Nanobody mutants against the ribosomal silencing factor RsfS

An isoleucine stands out on one loop of the bacterial ribosomal silencing factor RsfS, with a valine beside it and acidic residues on either side.

The target sequence is: MDNISQNEKLSTIVKALDSKRAEDIRIIEIGDLSIVADYFVIANGTSSTQTKALAEEVEFKMSQIGIEPNRTEGYQGATWVVLDYGDIIVHVFYKETRDHYNLERLWSDGKDIDVKQFLPDEPQD

The starting nanobody (VHH) is: QLQLVESGGGLVQAGGSMRLSCAASRNIDSYYMGWHRQAPGKQRELVAKIRYDKERYADSVKGRFTISRDNTKNTVYLQMNSLKVEDTAVYYCAAVESILAPSYWGQGTQVTVSS

Numbering runs sequentially along each chain and follows no antibody scheme. All changes are in the binder, and target residues are labelled as such. Structures and outcomes alike come from computation, and nothing here is measured by experiment. Each mutant is made from, and compared with, the best design so far, called the working design.

K49W, in CDR2, scores below the starting design. A flexible, positive side chain becomes a bulky aromatic one, but neither version has a reliable placement on the target, so contacts cannot explain the drop.

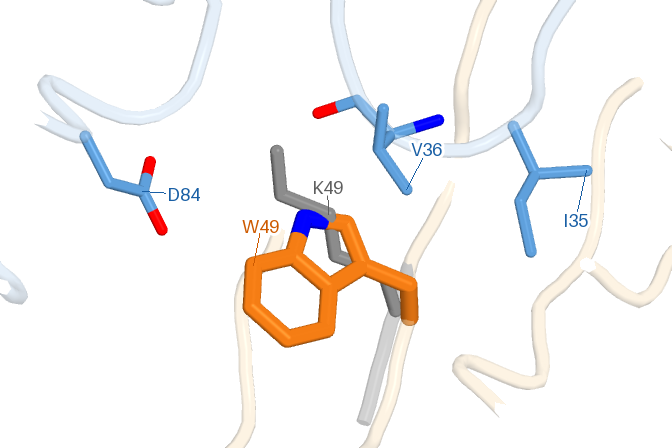
K49W near target I35, V36 and D84, with the old binder laid onto the new pose, the old side chain gray, the new one orange and target residues blue. Dashes in these pictures mark polar contacts in a single prediction; the text follows the consensus of the predictions, so the two can differ.

With K49Q+Y52H+L100V, predicted affinity decreases. The changes remove a charge and shrink a ring in CDR2, and shorten a hydrophobic side chain in CDR3. The pose remains uncertain, leaving the cause open.

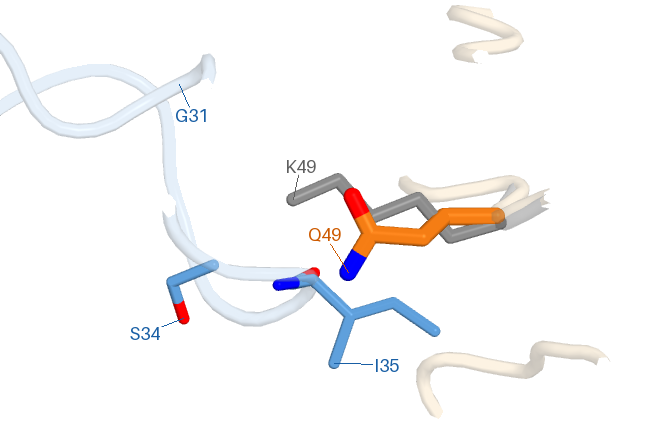
K49Q near target G31, S34 and I35, with the old binder laid onto the new pose.

M33D+G34D+V96L is expected to be a weaker binder than the start. It puts adjacent acids into CDR1 and enlarges a CDR3 side chain. Such charges could be awkward to bury, but there is no dependable pose against which to check that idea.

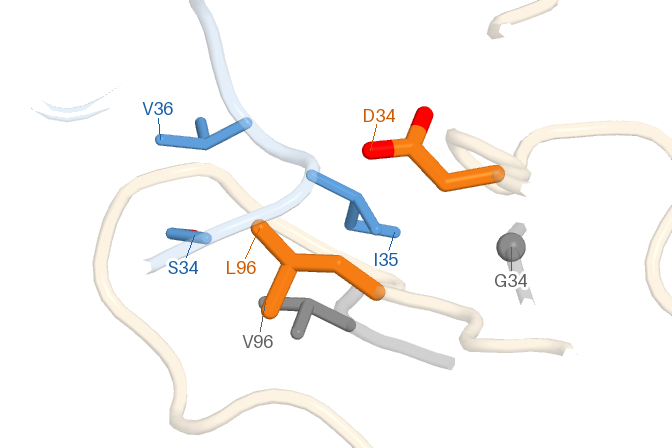
V96L and G34D with target S34, I35 and V36.

Y32F+D53G improves predicted binding and becomes the working design. The binder now has a credible pose. In CDR1, F32 lacks the old hydroxyl and grazes target I35, V36, R71 and D84, while G53 in CDR2 makes no consistent contact. Removing an acid may ease the approach to an acidic surface, though this mutant does not separate the two changes.

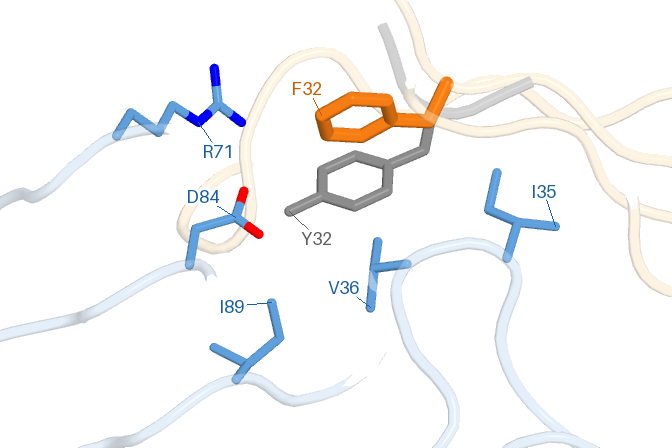
Y32F with target I35, V36, R71, D84 and I89.

M33V+R51K+V96A scores above the working design and is carried forward. V33 in CDR1 only brushes target I35, as methionine did. K51 in CDR2 keeps the salt bridge to target D84 and the backbone hydrogen bonds to target V36 and G86, but loses arginine's packing. A96 in CDR3 holds target I35 and releases target V36.

The pose shifts: F32 settles against target V36, framework H36 meets target I35, and K49 bonds to the backbone of target I35 instead of target G31 and S34. Framework L46 leaves target D32. Smaller side chains may let the loop seat differently, but no single change can be credited.

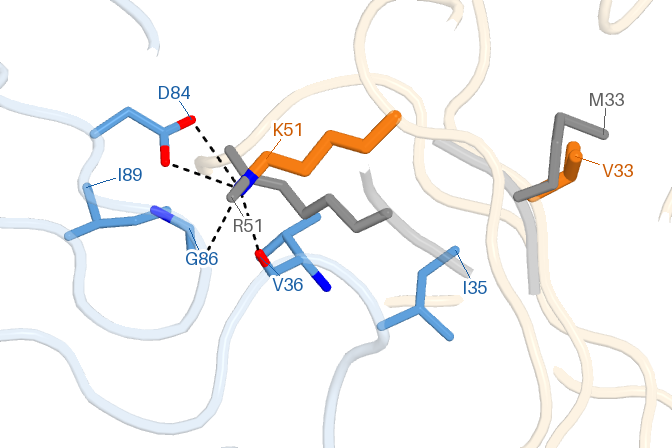
R51K and M33V with target I35, V36, D84 and G86.

For F32G+K51R+L100F, predicted affinity increases, and all three changes are kept. G32 gives up the ring's packing on target I35 and V36. R51 retains the salt bridge to target D84 and trades backbone bonds for packing on target V36, despite the nearby positive charge of target R71. F100 in CDR3 adds target H91 to leucine's contacts with target W80 and L103, a partly aromatic patch that plausibly suits a ring.

The binder moves again, returning L46 to target D32 and K49 to target G31, while H36 leaves target I35. The gain belongs to the combination.

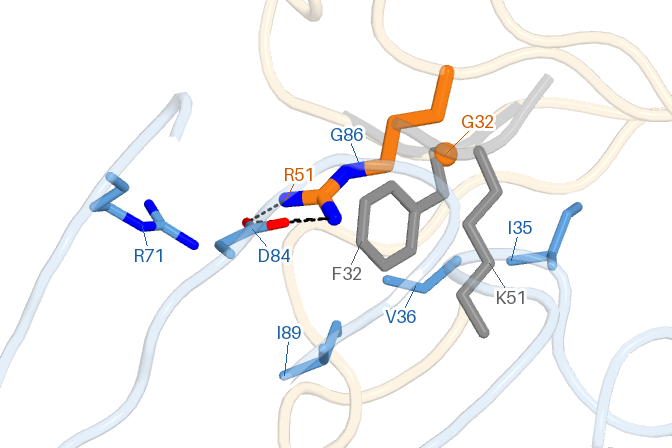
K51R and F32G near target I35, V36, R71 and D84, with the old binder laid onto the new pose.

K54Y, in CDR2, is expected to be a stronger binder and becomes the working design. The lysine lay against target D87 but close to the like charge of target K9. Tyrosine rests against target M1, G86 and D87 and hydrogen-bonds to target D2. Elsewhere, R51 gains a backbone bond to target G86, and A96 packs against target I35. Relief of repulsion and the broader ring surface probably both help.

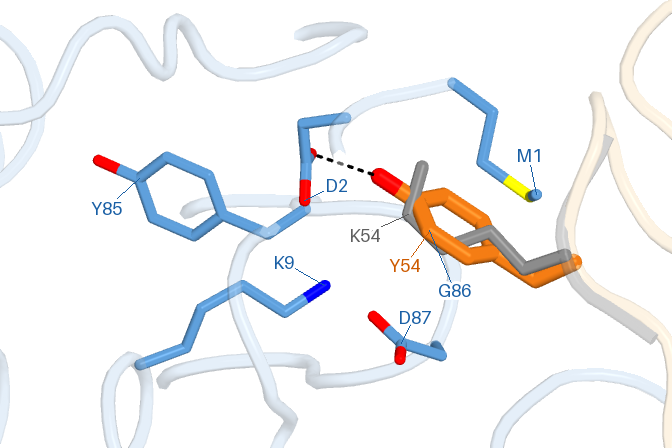
K54Y with target M1, D2, K9, G86 and D87.

V33M+A95I+S98V scores far below the working design. Positions 33 and 95 stay at the fringe of target I35, while V98 in CDR3 presses on target V36 and I89, where serine only grazed the valine. However, R56 loses its salt bridge to target E29, Y54 its bond to target D2, and K49 its packing on target G31. The added bulk may unsettle CDR2.

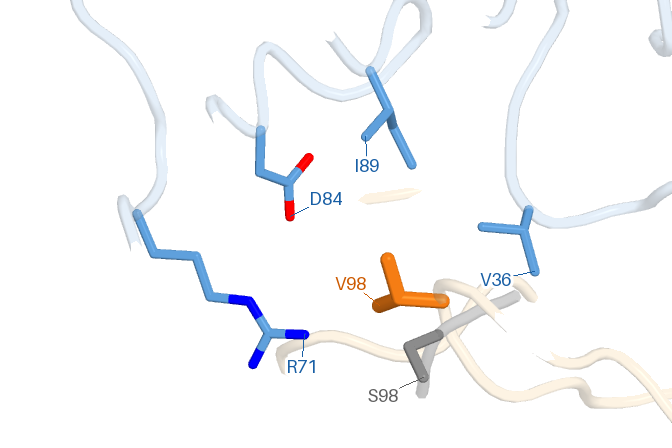
S98V with target V36, R71, D84 and I89.

With K49N+Y54M+R56N, predicted binding is sharply reduced, and no reliable pose remains. In the working design, K49 bonds to the backbone of target G31, S34 and A37 and pairs with target D38, while R56 pairs with target E29, D32 and D38. Short, neutral asparagines probably cannot serve this acidic loop as well, though the simultaneous loss of the Y54 ring clouds the attribution.

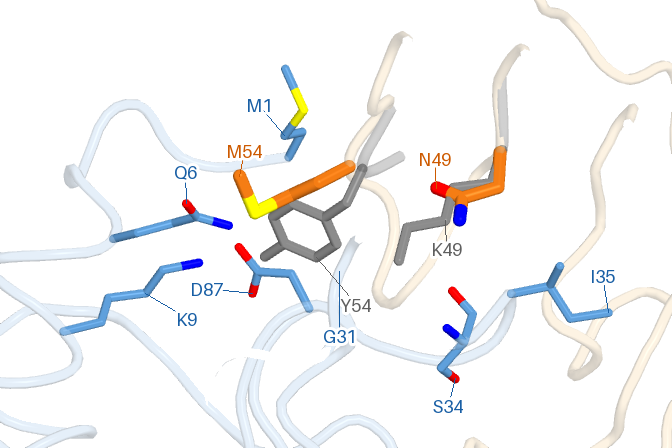
K49N and Y54M near target M1, G31, S34, I35 and D87, with the mutant laid onto the earlier pose.

Y52F+R56K, both in CDR2, is inferior by the score. Without the hydroxyl, F52 stays on target N70 but loses target G86. K56 pairs only with target D38, giving up target E29, D32 and G31. Charge alone may be insufficient here, since arginine's broad guanidinium group can span acids more readily than lysine's amine.

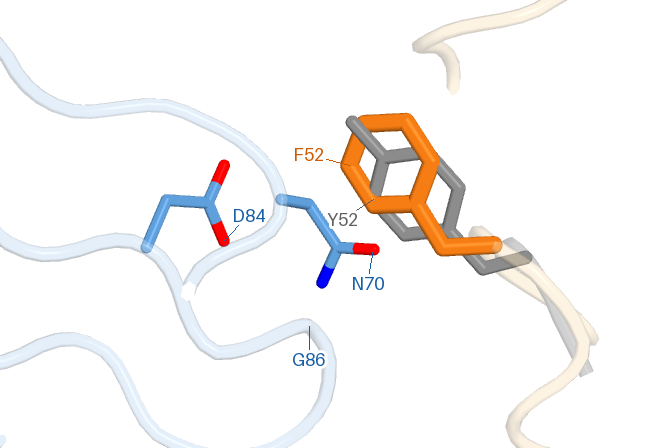
Y52F with target N70, D84 and G86.

Y52W+R56N+I99M is expected to be a much weaker binder. W52 extends its packing to target R71 and D84, and M99 in CDR3 keeps target F40 while exchanging target V36 for target W107. N56 offers a hydrogen bond to target D38 in place of arginine's salt bridges, and Y54 loses target M1 and D2. The new packing apparently cannot offset these losses.

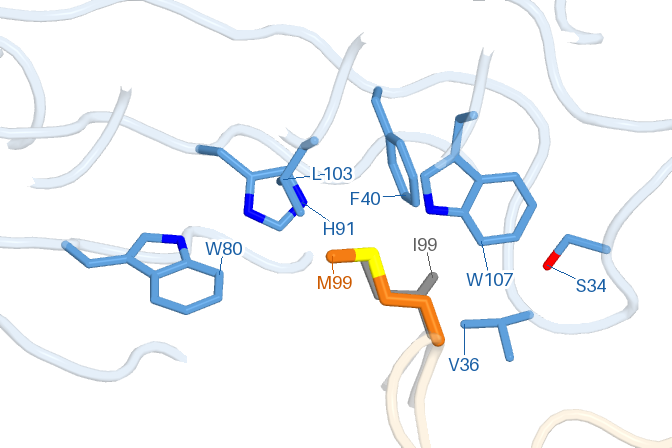
I99M with target V36, F40, W80, L103 and W107.

For Y52L+R56K+A96N, predicted affinity decreases greatly. L52 loses target G86, K56 pairs only with target E29, and Y54 parts from target M1 and D2. N96 reaches both target I35 and V36, but sets a polar amide against these hydrocarbon side chains. That mismatch may add to the cost of replacing arginine.

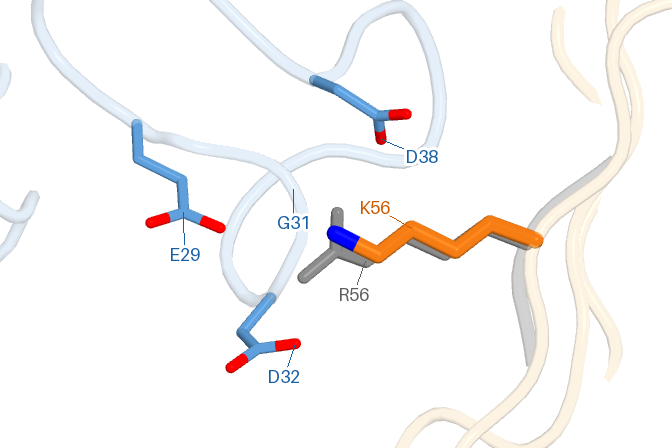
R56K with target E29, G31, D32 and D38.

G53D, a return to the starting residue, reduces predicted binding. Glycine lightly touches target M1, whereas aspartate finds no stable partner. Y54 loses target M1 and D2, and K49 no longer packs against target G31. This isolated change favors glycine over aspartate, perhaps for its backbone freedom or its lack of charge near an acidic surface.

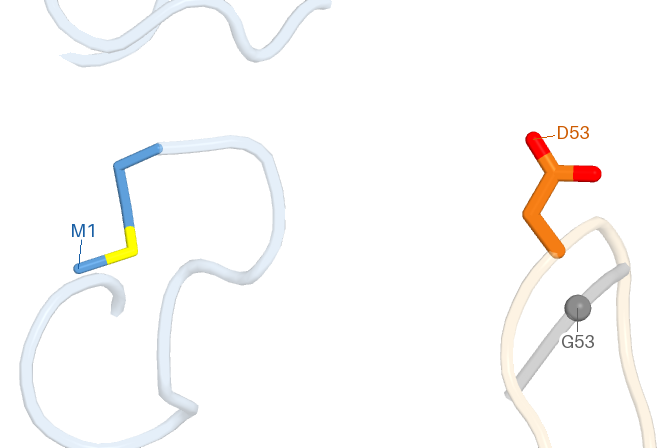
G53D with target M1.

G32V+Y54K is far inferior by the score. V32 rests more firmly on target I35 than glycine does, but K54 keeps none of tyrosine's contacts. The pose shifts, and K49 loses its backbone bonds to target G31 and S34. The result agrees with the earlier preference for Y54, although valine may share the blame.

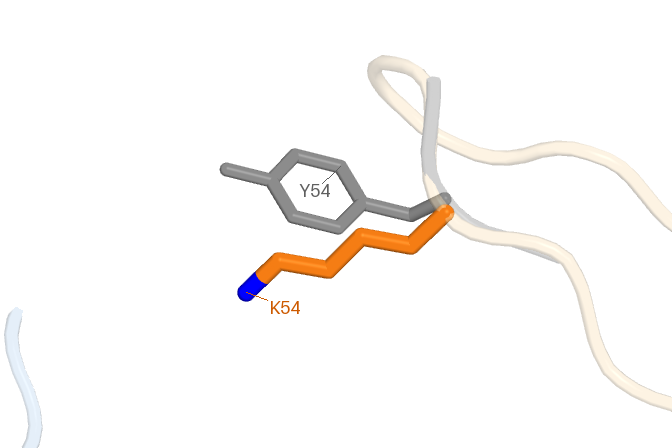
Y54K with the old binder laid onto the new pose and no target residue near enough to draw.

With S30D+G53Q+S103L, predicted binding is essentially unchanged, and the working design stays. Position 30 in CDR1 still skims target R71, Q53 brushes target D2 instead of target M1, and L103 in CDR3 gains packing on target I35 that serine lacked. Y54 loses target M1 and D2, so either gains and losses cancel or those contacts matter little.

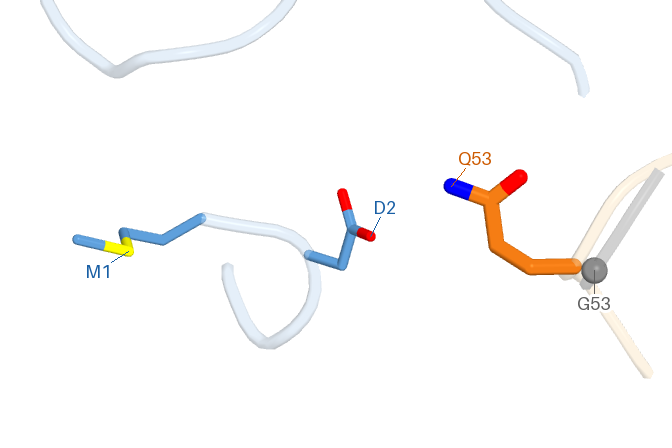
G53Q with target M1 and D2.

S30D alone scores about level with the working design and is not kept. Serine's faint contact with target R71 disappears, and aspartate forms no salt bridge in its place. I99 also loses its packing on target V36 without evident cost. Position 30 seems peripheral.

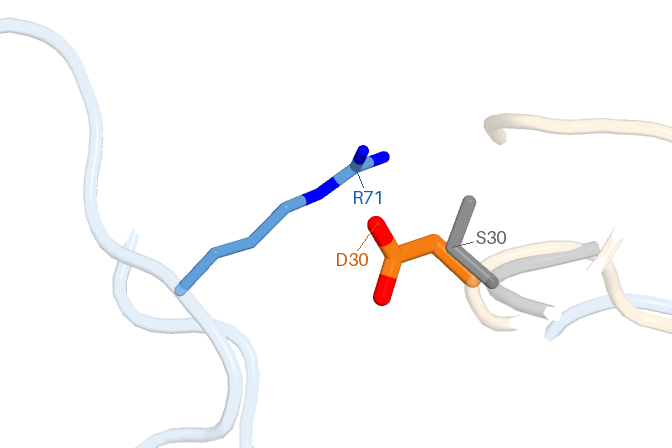
S30D with target R71.

D29A+G32A+G53Q scores below the working design. Position 29 in CDR1 stays out of steady contact, A32 fits more closely against target I35 and V36, and Q53 grazes target N70. Y54 exchanges target M1 and D2 for a backbone bond to target Y85, while K49 loses packing on target G31. Replacing the glycines may disturb the fit, but the contacts single out no cause.

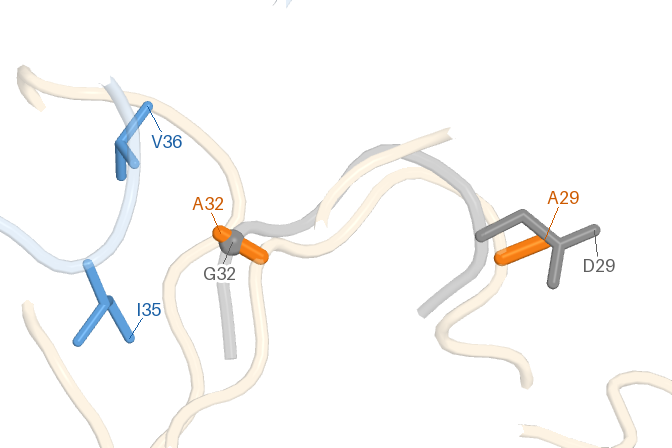
G32A and D29A with target I35 and V36.

With G34N+Y54F, predicted affinity decreases steeply. N34 in CDR1 presses against target I35, which glycine hardly reached. F54 has no hydroxyl for target D2 and lies against target Q6, D38 and D87. K49 loses packing on target G31 and I35, and R56 loses target E29. Crowding at position 34, the missing hydroxyl, or both could be responsible.

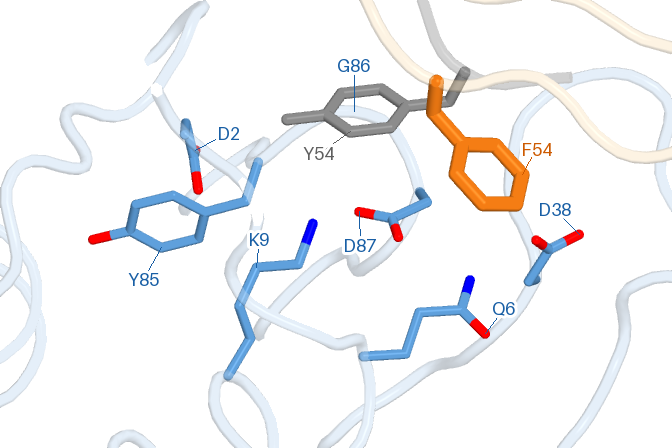
Y54F with target D2, Q6, D38 and D87.

R51N+A96W is expected to be a far weaker binder, and its placement becomes uncertain. Asparagine cannot reproduce the R51 salt bridge to target D84, and tryptophan may be too large where A96 meets target I35. Without a dependable pose, both explanations are tentative.

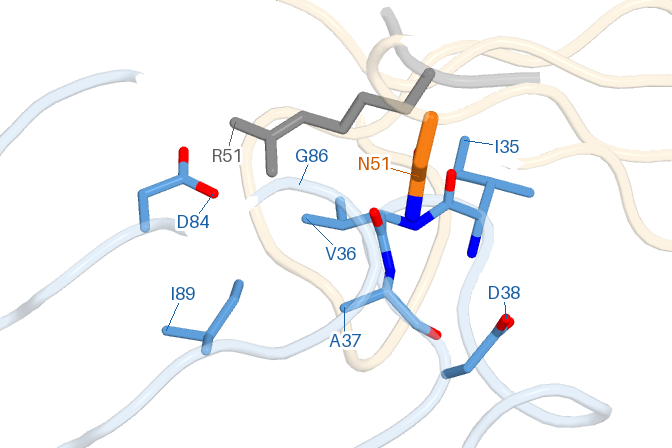
R51N near target V36, D84 and G86, with the mutant laid onto the earlier pose.

The best design overall is the one reached with K54Y. It carries Y32G+M33V+D53G+K54Y+V96A+L100F, scores far above the start and has a confidently predicted interface.

Its sequence is: QLQLVESGGGLVQAGGSMRLSCAASRNIDSYGVGWHRQAPGKQRELVAKIRYGYERYADSVKGRFTISRDNTKNTVYLQMNSLKVEDTAVYYCAAAESIFAPSYWGQGTQVTVSS

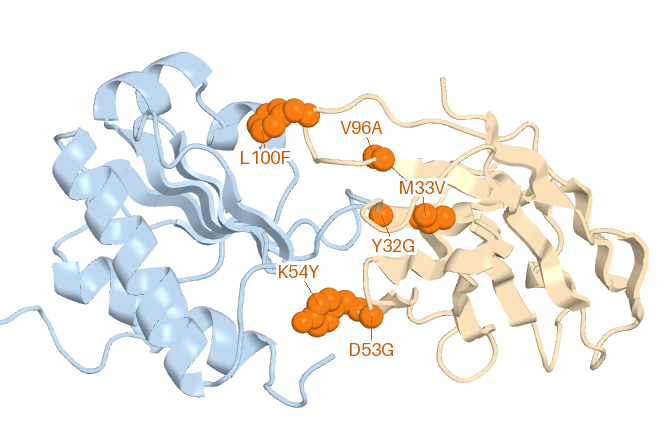
The whole final complex, with the target pale blue, the binder pale orange and side chains that differ from the start as orange spheres.

The predictions favor a binder whose CDR2 meets the target's acids with long, positive side chains: K49 for target D38 and the neighboring backbone, R51 for target D84, and R56 for target E29, D32 and D38. Lysine appears in an improved mutant at position 51, but every mutant replacing R56 scores lower, always alongside other changes. Single changes support tyrosine over lysine at 54, beside target G86 and D87, and glycine over aspartate at 53. Y52 adds packing on target N70 and G86.

In CDR3, the favored arrangement has a small A96 against target I35, a hydrophobic I99 against target V36 and F40, and an aromatic F100 against target W80 and L103. E97 pairs with target R71, though it is never varied. The predictions argue against stripping positive charge from 49, 51 or 56 and, more tentatively, against enlarging 32, 34, 95, 96 or 98. Extra packing around target I35 and V36 brings no predicted gain in mutants that also lose the best design's CDR2 contacts.